# Mutations in a minibinder designed against KinN

Target, bacterial KinN: MTWTTERVEGADLDLEAVLDVYRSSGLGERRPIEDVERFAAMVRNANLVVVARDAEGRLIGIARSISDFSYATYLSDIAVSGDYQRSGIGRALIDATQKEAPQAKIILLSAPAAVEYYPHIGFTQHNSAWVLNP

Starting binder: NEYGPLTEEEIEELFDIFVETDFESILKKASPEDQEILRRLYDYMSKNPYSGDNPEGAARFRRFIRLVNKVLDQ

The two are predicted to dock like this:
């Protein structure tokens, strides 16, 4: 399979293409994709966005982050199209995100079962995270 | 070897599964029998950090990979 990654501006993305990736990946079940205005704002306002595209230029993956490029990058979403899953795209999106802001630590909230596998790519589990729900 | 330490390829495969797929979506595609097995394996993995010195754990992680692939490839 041939695919590449690149950093893009969230505002330049075709929202329907992004929605298709969120639906196909399954992540759409845990994001407000039914509220199109809110979802559009999520994509538009993220300032560190990396995508994966196939050989035809189709969007097949996205990593959506908010970053100051110096200290902290919050990696909110990783989505990989169902037909392209299990091909290393998720890892490549994380690597590309890090390369865009190499001095910033990447902070994410993982699925509970995934906590074991992030250390293999250099993450350290952090026990002091706190969430204030809206 | 079913009980040997997970290979680098298998670790990457588990990483890809956890990062790129949605477990509840996988369950919806699985037969009721496979759902039950997947839930037990997922619960085990959430509670038992992988270490290279756990033959019984390695076997369960391999079974999880095979069953996820079966469901997603059908």
């Amino acid at each position: 399979m041939t695919w590449t990654t690149e950093r893009v501006e969230g505002a330049d993305l075709d929202l329907e293409a992004v929605l298709d990736v969120y639906r196909s990946s399954g992540l759409g079940e845990r994001r407000p994709i039914e509220d199109v205005e809110r979802f559009a704002a999520m994509v538009r306002n993220a300032n560190l966005v990396v995508v994966a595209r196939d050989a035809e230029g189709r969007l097949i993956g996205i990593a959506r982050s908010i970053s100051d490029f110096s200290y902290a990058t919050y990696l909110s979403d990783i989505a990989v199209s169902g037909d392209y899953q299990r091909s290393g795209i998720g890892r490549a999106l994380i690597d590309a995100t890090q390369k865009e802001a190499p001095q910033a630590k990447i902070i994410l909230l993982s699925a509970p079962a995934a906590v074991e596998y992030y250390p293999h790519i250099g993450f350290t589990q952090h026990n002091s995270a706190w969430v204030l729900n809206p | 070897n079913e009980y040997g330490p997970l290979t680098e390829e298998e670790i990457e495969e588990l990483f890809d599964i956890f990062v790129e797929t949605d477990f509840e979506s996988i369950l919806k595609k699985a037969s009721p029998e496979d759902q039950e097995i997947l839930r037990r394996l997922y619960d085990y993995m959430s509670k038992n950090p992988y270490s290279g010195d756990n033959p019984e754990g390695a076997a369960r992680f391999r079974r999880f990979i095979r069953l996820v692939n079966k469901v997603l490839d059908q």

All structures and binding changes described here are computed predictions, and none is measured.

## Design 1: I11M, E12D and T21V

Together, I11M, E12D and T21V in the binder are predicted to favor binding to the target. In helix 1, M11 keeps the isoleucine's packing against target H120 and also reaches Y117. E12 only grazes target R91, whereas the shorter D12 forms a salt bridge with it and a hydrogen bond to H120. Loop residue V21 lies against target Q85, as the threonine does. Elsewhere, binder D16 gains a salt bridge to R91, and V19 loses contact with target G90.

Wider packing and better charge pairing may both contribute, but no mutation can be credited alone. This design becomes the parent, the best design so far and the basis for the next mutations.

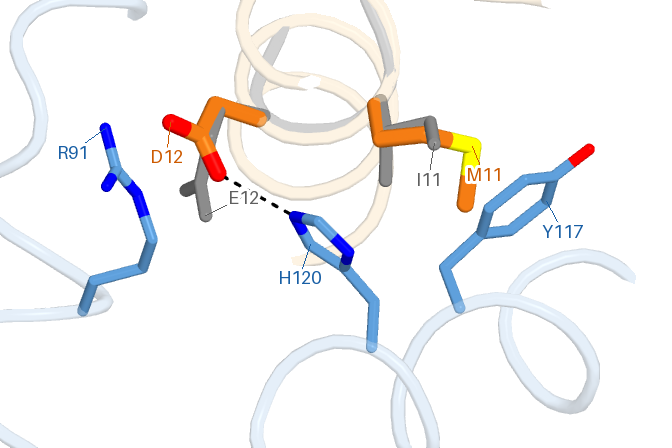
E12D and I11M near target R91, Y117 and H120, with old side chains in gray, new ones in orange and target residues in blue. Here and below, any dashes link polar atoms that lie close in one sampled model; a bond that most other predictions lack is treated as absent in the text.

## Design 2: L72F

Under the L72F variant, interaction with the target is predicted to be disfavored. L72, in helix 4, packs against target R86. Phenylalanine keeps that contact and adds Q85, but the neighboring binder D73 loses its salt bridge to R86. The bulkier ring may disturb an ion pair that is worth more than the added packing. The parent keeps L72.

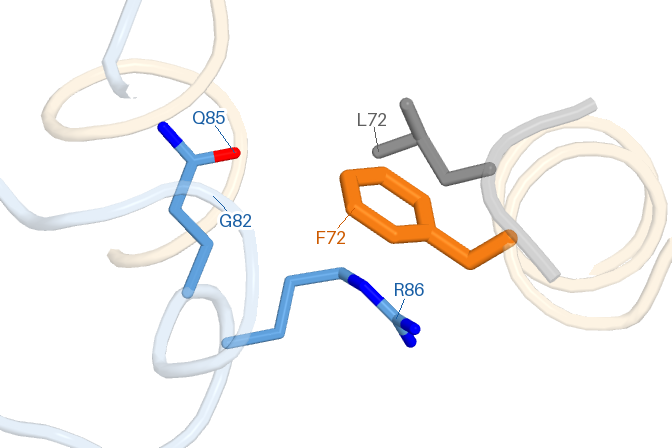
L72F beside target G82, Q85 and R86.

## Design 3: D12S

With D12S, predicted binding is essentially unaffected. Serine makes no stable target contact, giving up the aspartate's salt bridge to R91 and hydrogen bond to H120. Binder V19 regains target G90, while F15 loses target I94. The D12 interactions therefore appear dispensable, perhaps because binder D16 also pairs with R91. D12 stays in the parent.

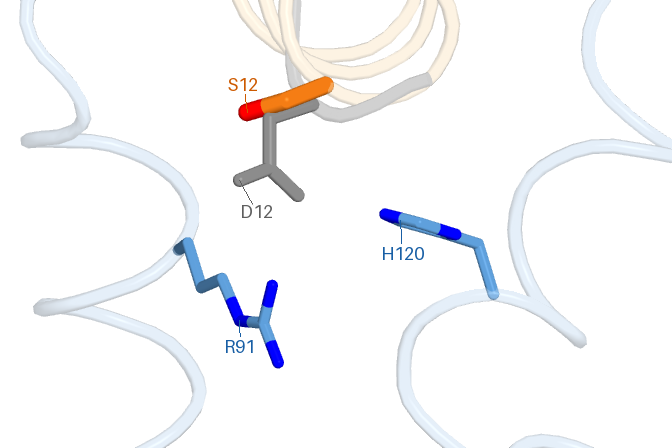
D12S with target R91 and H120.

## Design 4: V21E, P49G and N69L

The combination of V21E, P49G and N69L is predicted to strongly disfavor binding. No reliable bound structure emerges, so only the parent's contacts can be examined. There, loop residues V21 and P49 rest on target Q85 and E116, respectively, and N69 in helix 4 hydrogen-bonds to target R86. The mutations add a charge, loosen a loop and remove a hydrogen-bonding group. Any of these could be responsible, and none is kept.

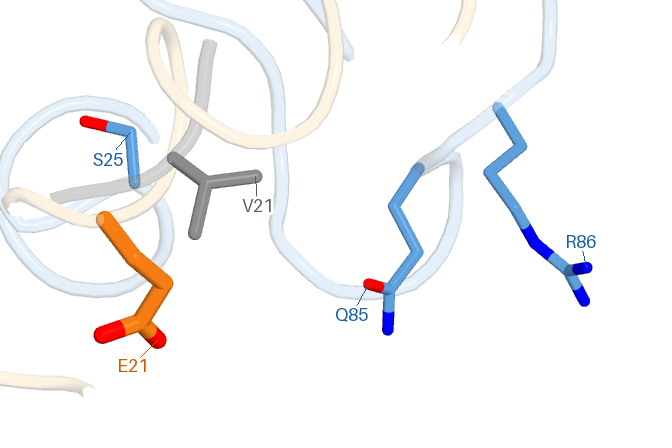
V21E near target S25, Q85 and R86.

## Design 5: E8N

Under E8N, the modelled interaction with the target is about the same. E8 in helix 1 lies at the fringe of target H120, and asparagine packs against the histidine more fully. Neither this closer contact nor the loss of the negative charge seems to matter much, and the parent retains E8.

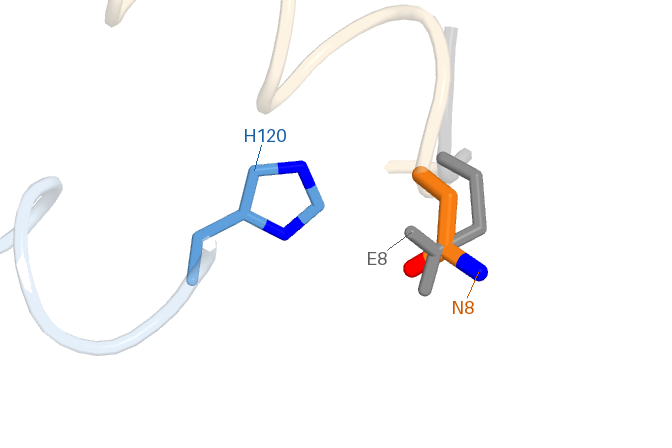
E8N beside target H120.

## Design 6: I17M

With I17M, predicted binding suffers. I17 in helix 1 packs against target R86, which methionine only brushes. Binder D16 also loses its hydrogen bond to the backbone of target G88. The branched isoleucine probably offers the arginine a firmer nonpolar surface than a flexible methionine does, and it remains in the parent.

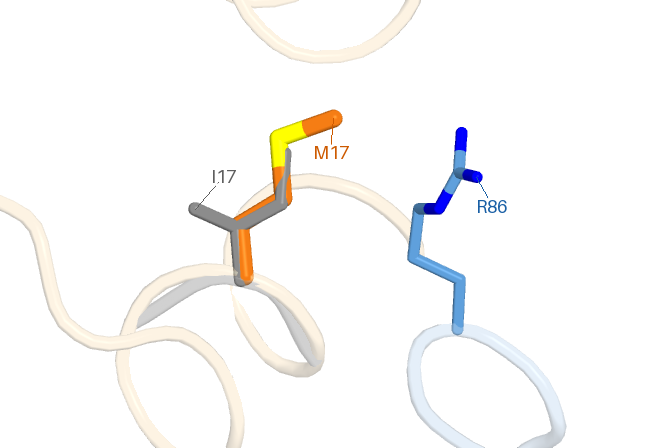
I17M beside target R86.

## Design 7: Y42F

Y42F, in helix 3 of the binder, has a roughly neutral influence on predicted binding. Both rings pack against target A113, and binder V21 picks up a contact with target R86. The tyrosine hydroxyl appears unnecessary, as expected for a contact with an alanine methyl group. The parent is unchanged.

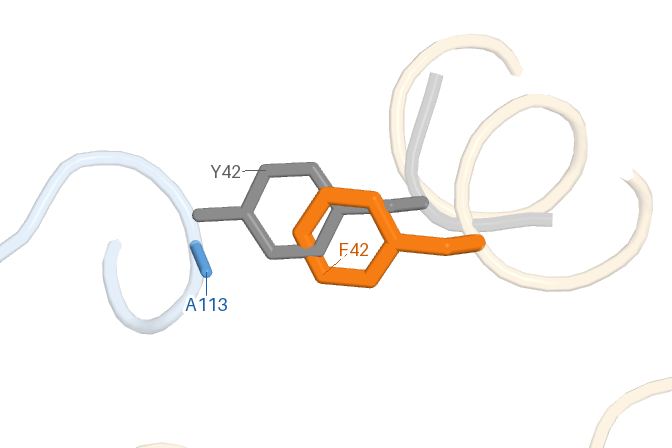
Y42F beside target A113.

## Design 8: M11Y, D12Q and V21I

Under the M11Y, D12Q and V21I variant, interaction is predicted to be disfavored. Y11 contacts target Y117 and H120 as methionine does, and I21 extends from target Q85 to R86. The uncharged Q12 loses the aspartate's polar bonds and makes only marginal contact with target R91. Binder D16 also loses its salt bridge to R91, and I17 its packing on R86.

Because D12S is tolerated, the missing charge at position 12 is unlikely to explain the result alone. Losing both ion pairs to R91, or the I17 contact, may matter more. The three mutations are discarded.

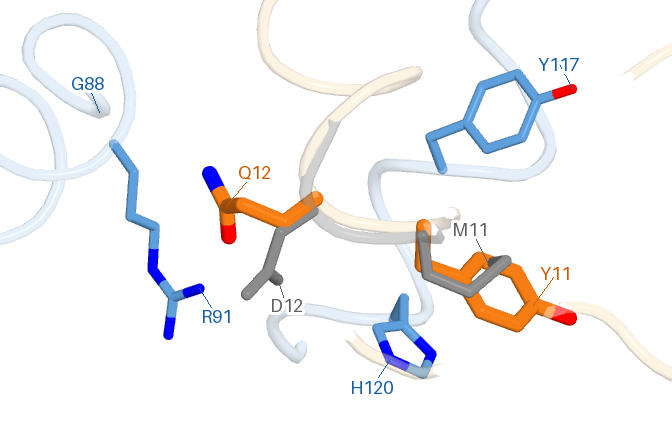
M11Y and D12Q among target G88, R91, Y117 and H120.

## Design 9: D12E, F18E and L72D

With D12E, F18E and L72D, predicted binding suffers severely, and the binder has no dependable placement. D12E restores the starting residue facing target R91. The other mutations put carboxylates in place of nonpolar groups: F18 in helix 1 covers target A113, A114 and Y117, and L72 rests on R86. Burying a charge at position 18 is a plausible cause, although this design does not isolate it. The parent stands.

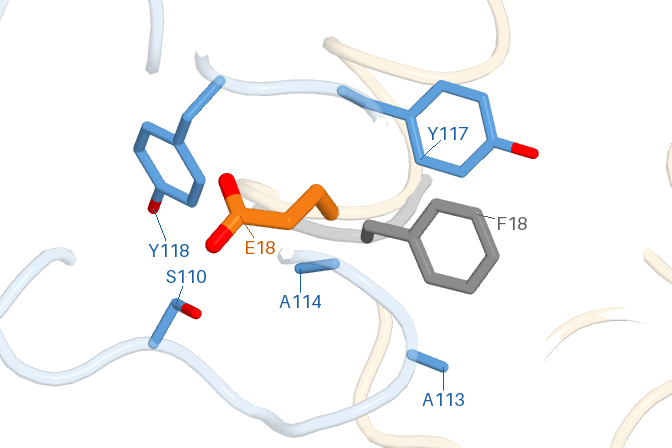
F18E, with the variant laid onto the earlier design's pose, near target S110, A113, A114, Y117 and Y118.

## Design 10: E20Q

E20Q, in helix 1 of the binder, is predicted to strongly disfavor binding. In the parent, E20 packs against target V80, Q85 and G90, makes a backbone hydrogen bond with Q85, and hydrogen-bonds to the backbone of R86, I89 and G90. With glutamine, no credible complex is obtained.

The site lies where a target loop enters a helix, an arrangement whose backbone NH groups typically suit an anion. Glutamine is nearly the same size as glutamate, so the charge and hydrogen-bond acceptors of the carboxylate are probably what this site needs. E20 is retained.

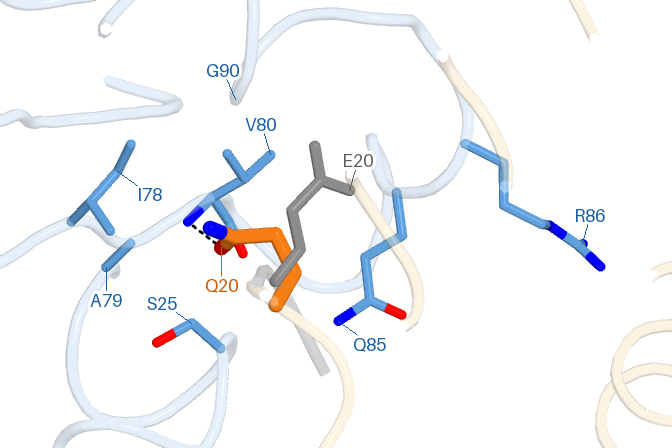
E20Q among target S25, I78, A79, V80, Q85, R86 and G90.

## Design 11: L14R, D22R and N69Y

Under L14R, D22R and N69Y, interaction is expected to be heavily disfavored, and the bound arrangement cannot be resolved. In the parent, L14 in helix 1 packs against target Y117, loop residue D22 touches target G26 and forms a salt bridge with R30, and N69 hydrogen-bonds to R86. Charge repulsion from R30, a charge in a nonpolar contact and crowding at R86 are all possible causes. None of the mutations is carried forward.

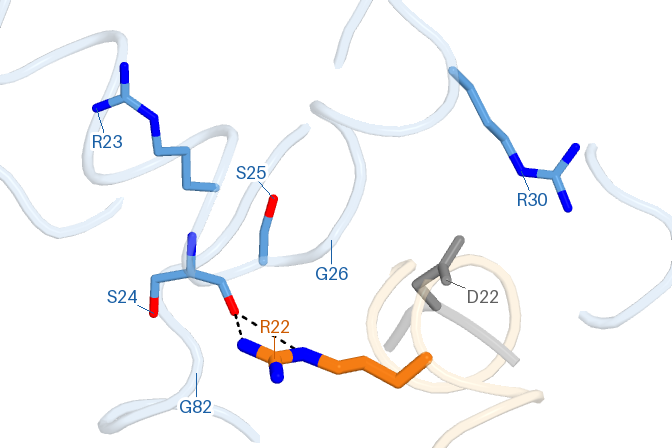
D22R near target R23, S24, S25, G26, R30 and G82.

## Design 12: I17S

With I17S, predicted binding drops sharply, leaving no trustworthy model of the complex. Serine is too small and polar to replace the isoleucine's packing against target R86, and it may also weaken the binder's own core. Together with I17M, this suggests that position 17 needs both nonpolar bulk and a suitable shape. The parent keeps I17.

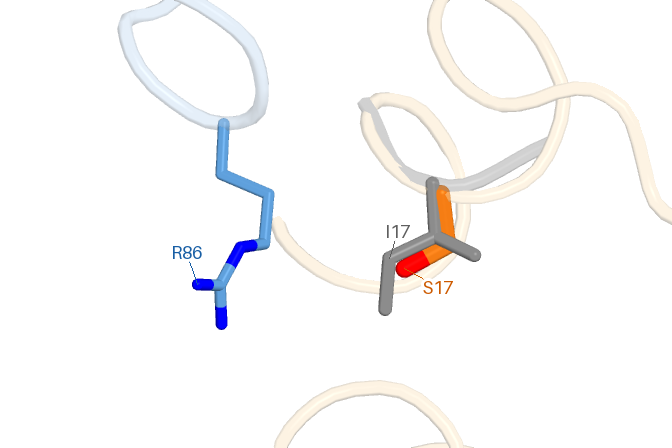
I17S near target R86.

## Design 13: R60E

R60E, in helix 4 of the binder, is predicted to favor binding. Neither residue has a stable contact with the target. Elsewhere, binder V21 gains packing against target R86 and D22 loses it against G26. These shifts do not explain the gain, since the same V21 contact appears with the neutral Y42F. An indirect effect of the charge reversal is possible. This design becomes the parent.

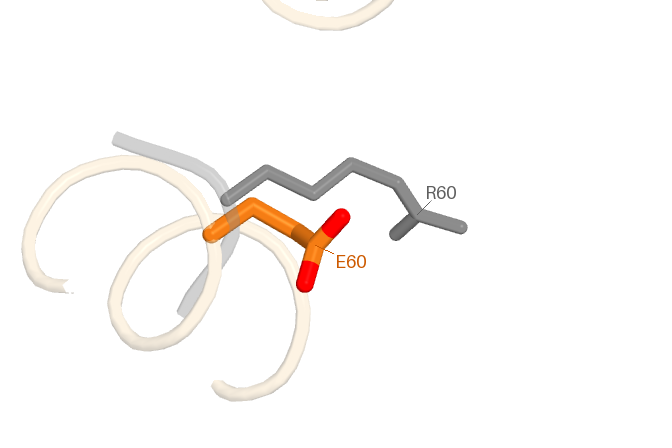
R60E, with no target residue close enough to be drawn.

## Design 14: E20L, D22E and M45F

Under E20L, D22E and M45F, the predicted interaction is greatly disfavored, with no reliable docking. Leucine cannot reproduce the E20 side chain's hydrogen bonds to the backbone of target R86 and G90. D22E lengthens the acid that pairs with target R30, and M45F enlarges a helix 3 residue that just reaches target Y117. Given E20Q, loss of the carboxylate could suffice, but the other mutations are not tested separately. The parent is unchanged.

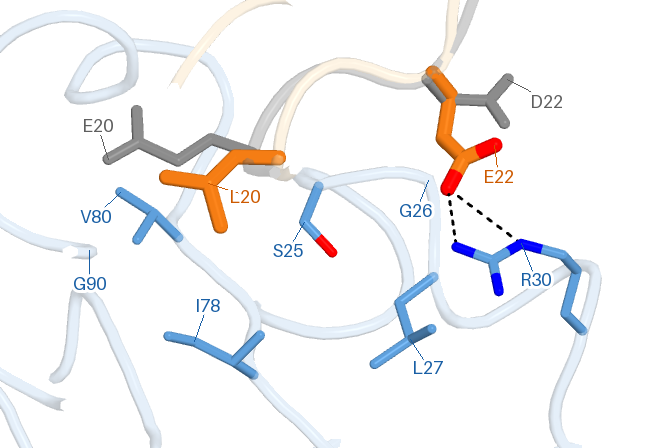
E20L and D22E among target S25, G26, L27, R30, I78, V80 and G90.

## Design 15: E8I

With E8I, computed binding suffers. Isoleucine, like glutamate, only skims target H120. Binder V21 loses target R86, while E20 regains a hydrogen bond to the backbone of target I89 and D22 regains G26. These contacts offer no clear explanation. Since asparagine is tolerated, this peripheral position may simply prefer a polar residue. E8 is kept.

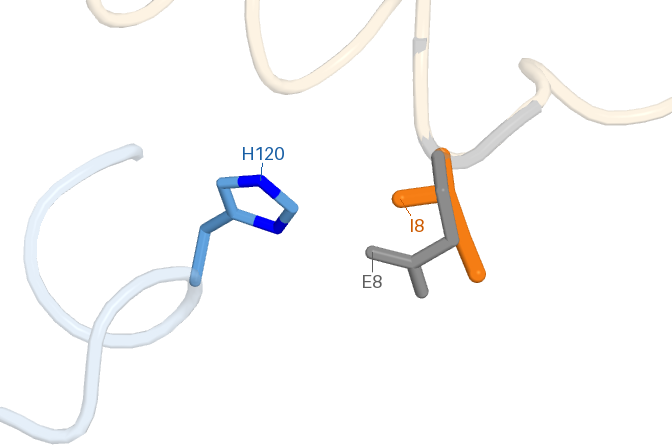
E8I beside target H120.

## Design 16: F18T

F18T, within the binding region of helix 1, is predicted to disfavor binding. Threonine still contacts target A113, A114 and Y117. Binder M45 gains packing on Y117 and D22 on target G26, while V21 loses R86. Although position 18 keeps its partners, the smaller, more polar side chain probably covers this nonpolar patch less well. The parent keeps F18.

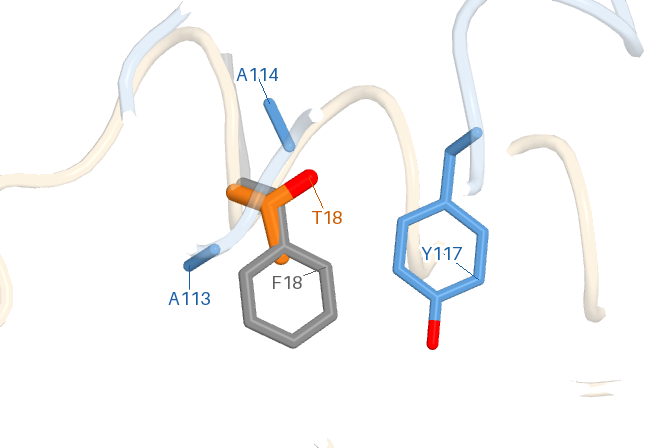
F18T against target A113, A114 and Y117.

## Design 17: F18N, E20D and D73G

Under F18N, E20D and D73G, interaction is predicted to be strongly disfavored, and the binder's position is uncertain. Asparagine replaces the ring that covers target A113, A114 and Y117. Aspartate keeps the charge at position 20 but may be too short to reach the target backbone. Glycine removes the D73 salt bridge to target R86. Their separate costs are unknown, and all three are dropped.

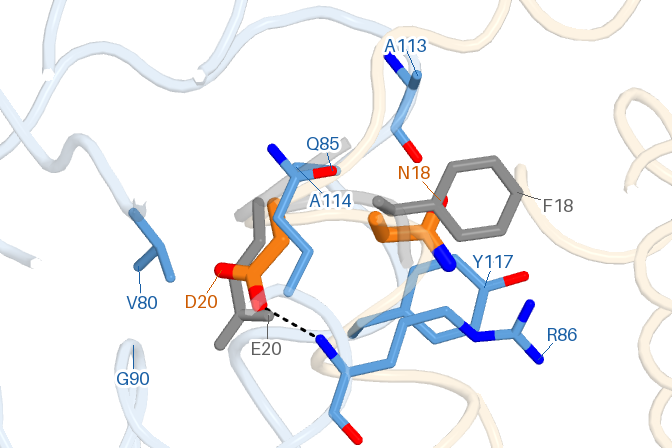
E20D and F18N near target V80, Q85, R86, G90, A113, A114 and Y117.

## Design 18: F18K

With F18K, predicted binding suffers greatly. Lysine keeps contact with target A114 but loses A113 and Y117, and binder V21 loses R86. Gains elsewhere do not compensate: binder E20 bonds to the backbone of target I89, D22 packs on G26, and E24 packs on R30. The loss exceeds that of F18T, suggesting that this patch tolerates a charge less well than a small neutral residue. F18 remains.

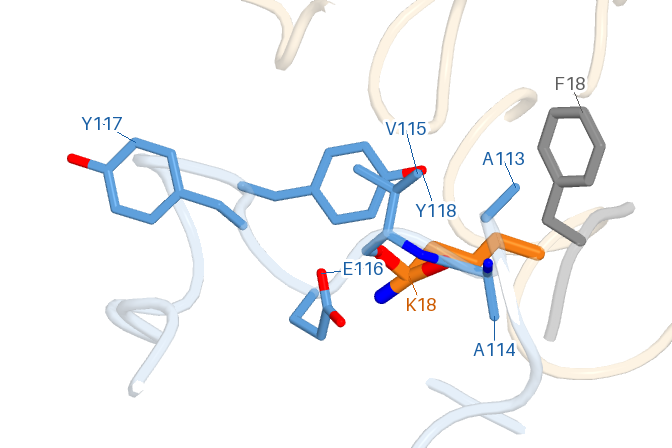
F18K near target A113, A114, V115, E116, Y117 and Y118.

## Design 19: F61R

F61R, in helix 4 of the binder, is predicted to favor binding. Phenylalanine makes only slight contact with target Y117, whereas arginine hydrogen-bonds to it and forms a salt bridge with target E116. In the nearby binder loop, Y50 gains a backbone hydrogen bond to E116 as P49 loses its packing there. The long, positive side chain probably succeeds by reaching polar groups that the ring cannot engage. F61R is kept.

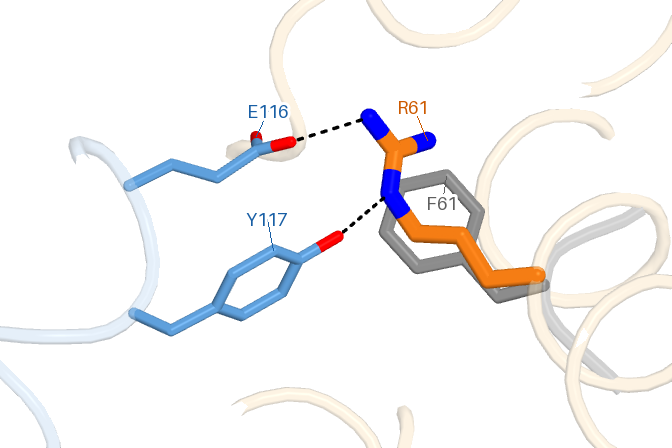
F61R with target E116 and Y117.

## Final design

Design 19 is the best overall and carries I11M, E12D, T21V, R60E and F61R. Its predicted binding is far better than that of the starting binder, and its interface is modelled with confidence.

Final binder: NEYGPLTEEEMDELFDIFVEVDFESILKKASPEDQEILRRLYDYMSKNPYSGDNPEGAAERRRFIRLVNKVLDQ

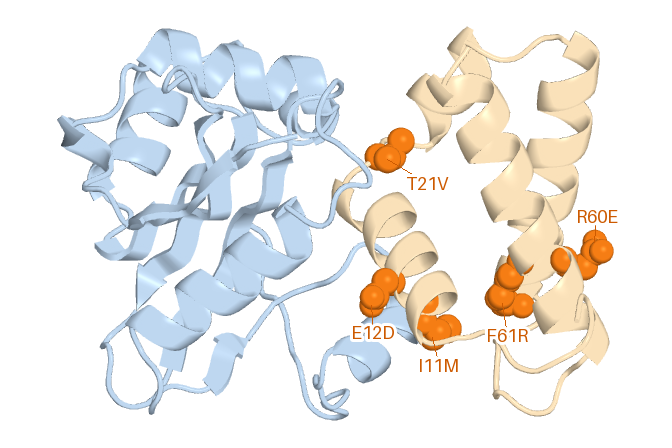
The whole final complex, with the target in pale blue, the binder in pale orange and side chains that differ from the start as orange spheres.

## What the predictions favor against KinN

Binder helix 1 carries most of the interface. The predictions favor glutamate at position 20 against the target backbone at R86 and G90, isoleucine at 17 against target R86, and phenylalanine at 18 over target A113, A114 and Y117. Nonpolar M11, L14, F15 and V19 extend the binder's packing across target I78, I94, Y117, Y118, H120 and I121, although none is varied alone.

Around this core, the favored design pairs opposite charges: binder D12 and D16 with target R91, D22 with target R30, D73 with target R86, and R61 with target E116. Of these, only R61 has an isolated predicted benefit, and D12 can give way to serine. Glutamate is preferred to arginine at binder position 60, for reasons the contacts leave open. Binder position 8 accepts glutamate or asparagine, and 42 accepts tyrosine or phenylalanine.

The predictions argue against neutralizing binder E20, putting a small polar or charged residue at 18, replacing I17 with serine or methionine, and introducing isoleucine at 8. They also disfavor phenylalanine at 72, where added packing comes with the loss of a salt bridge to target R86.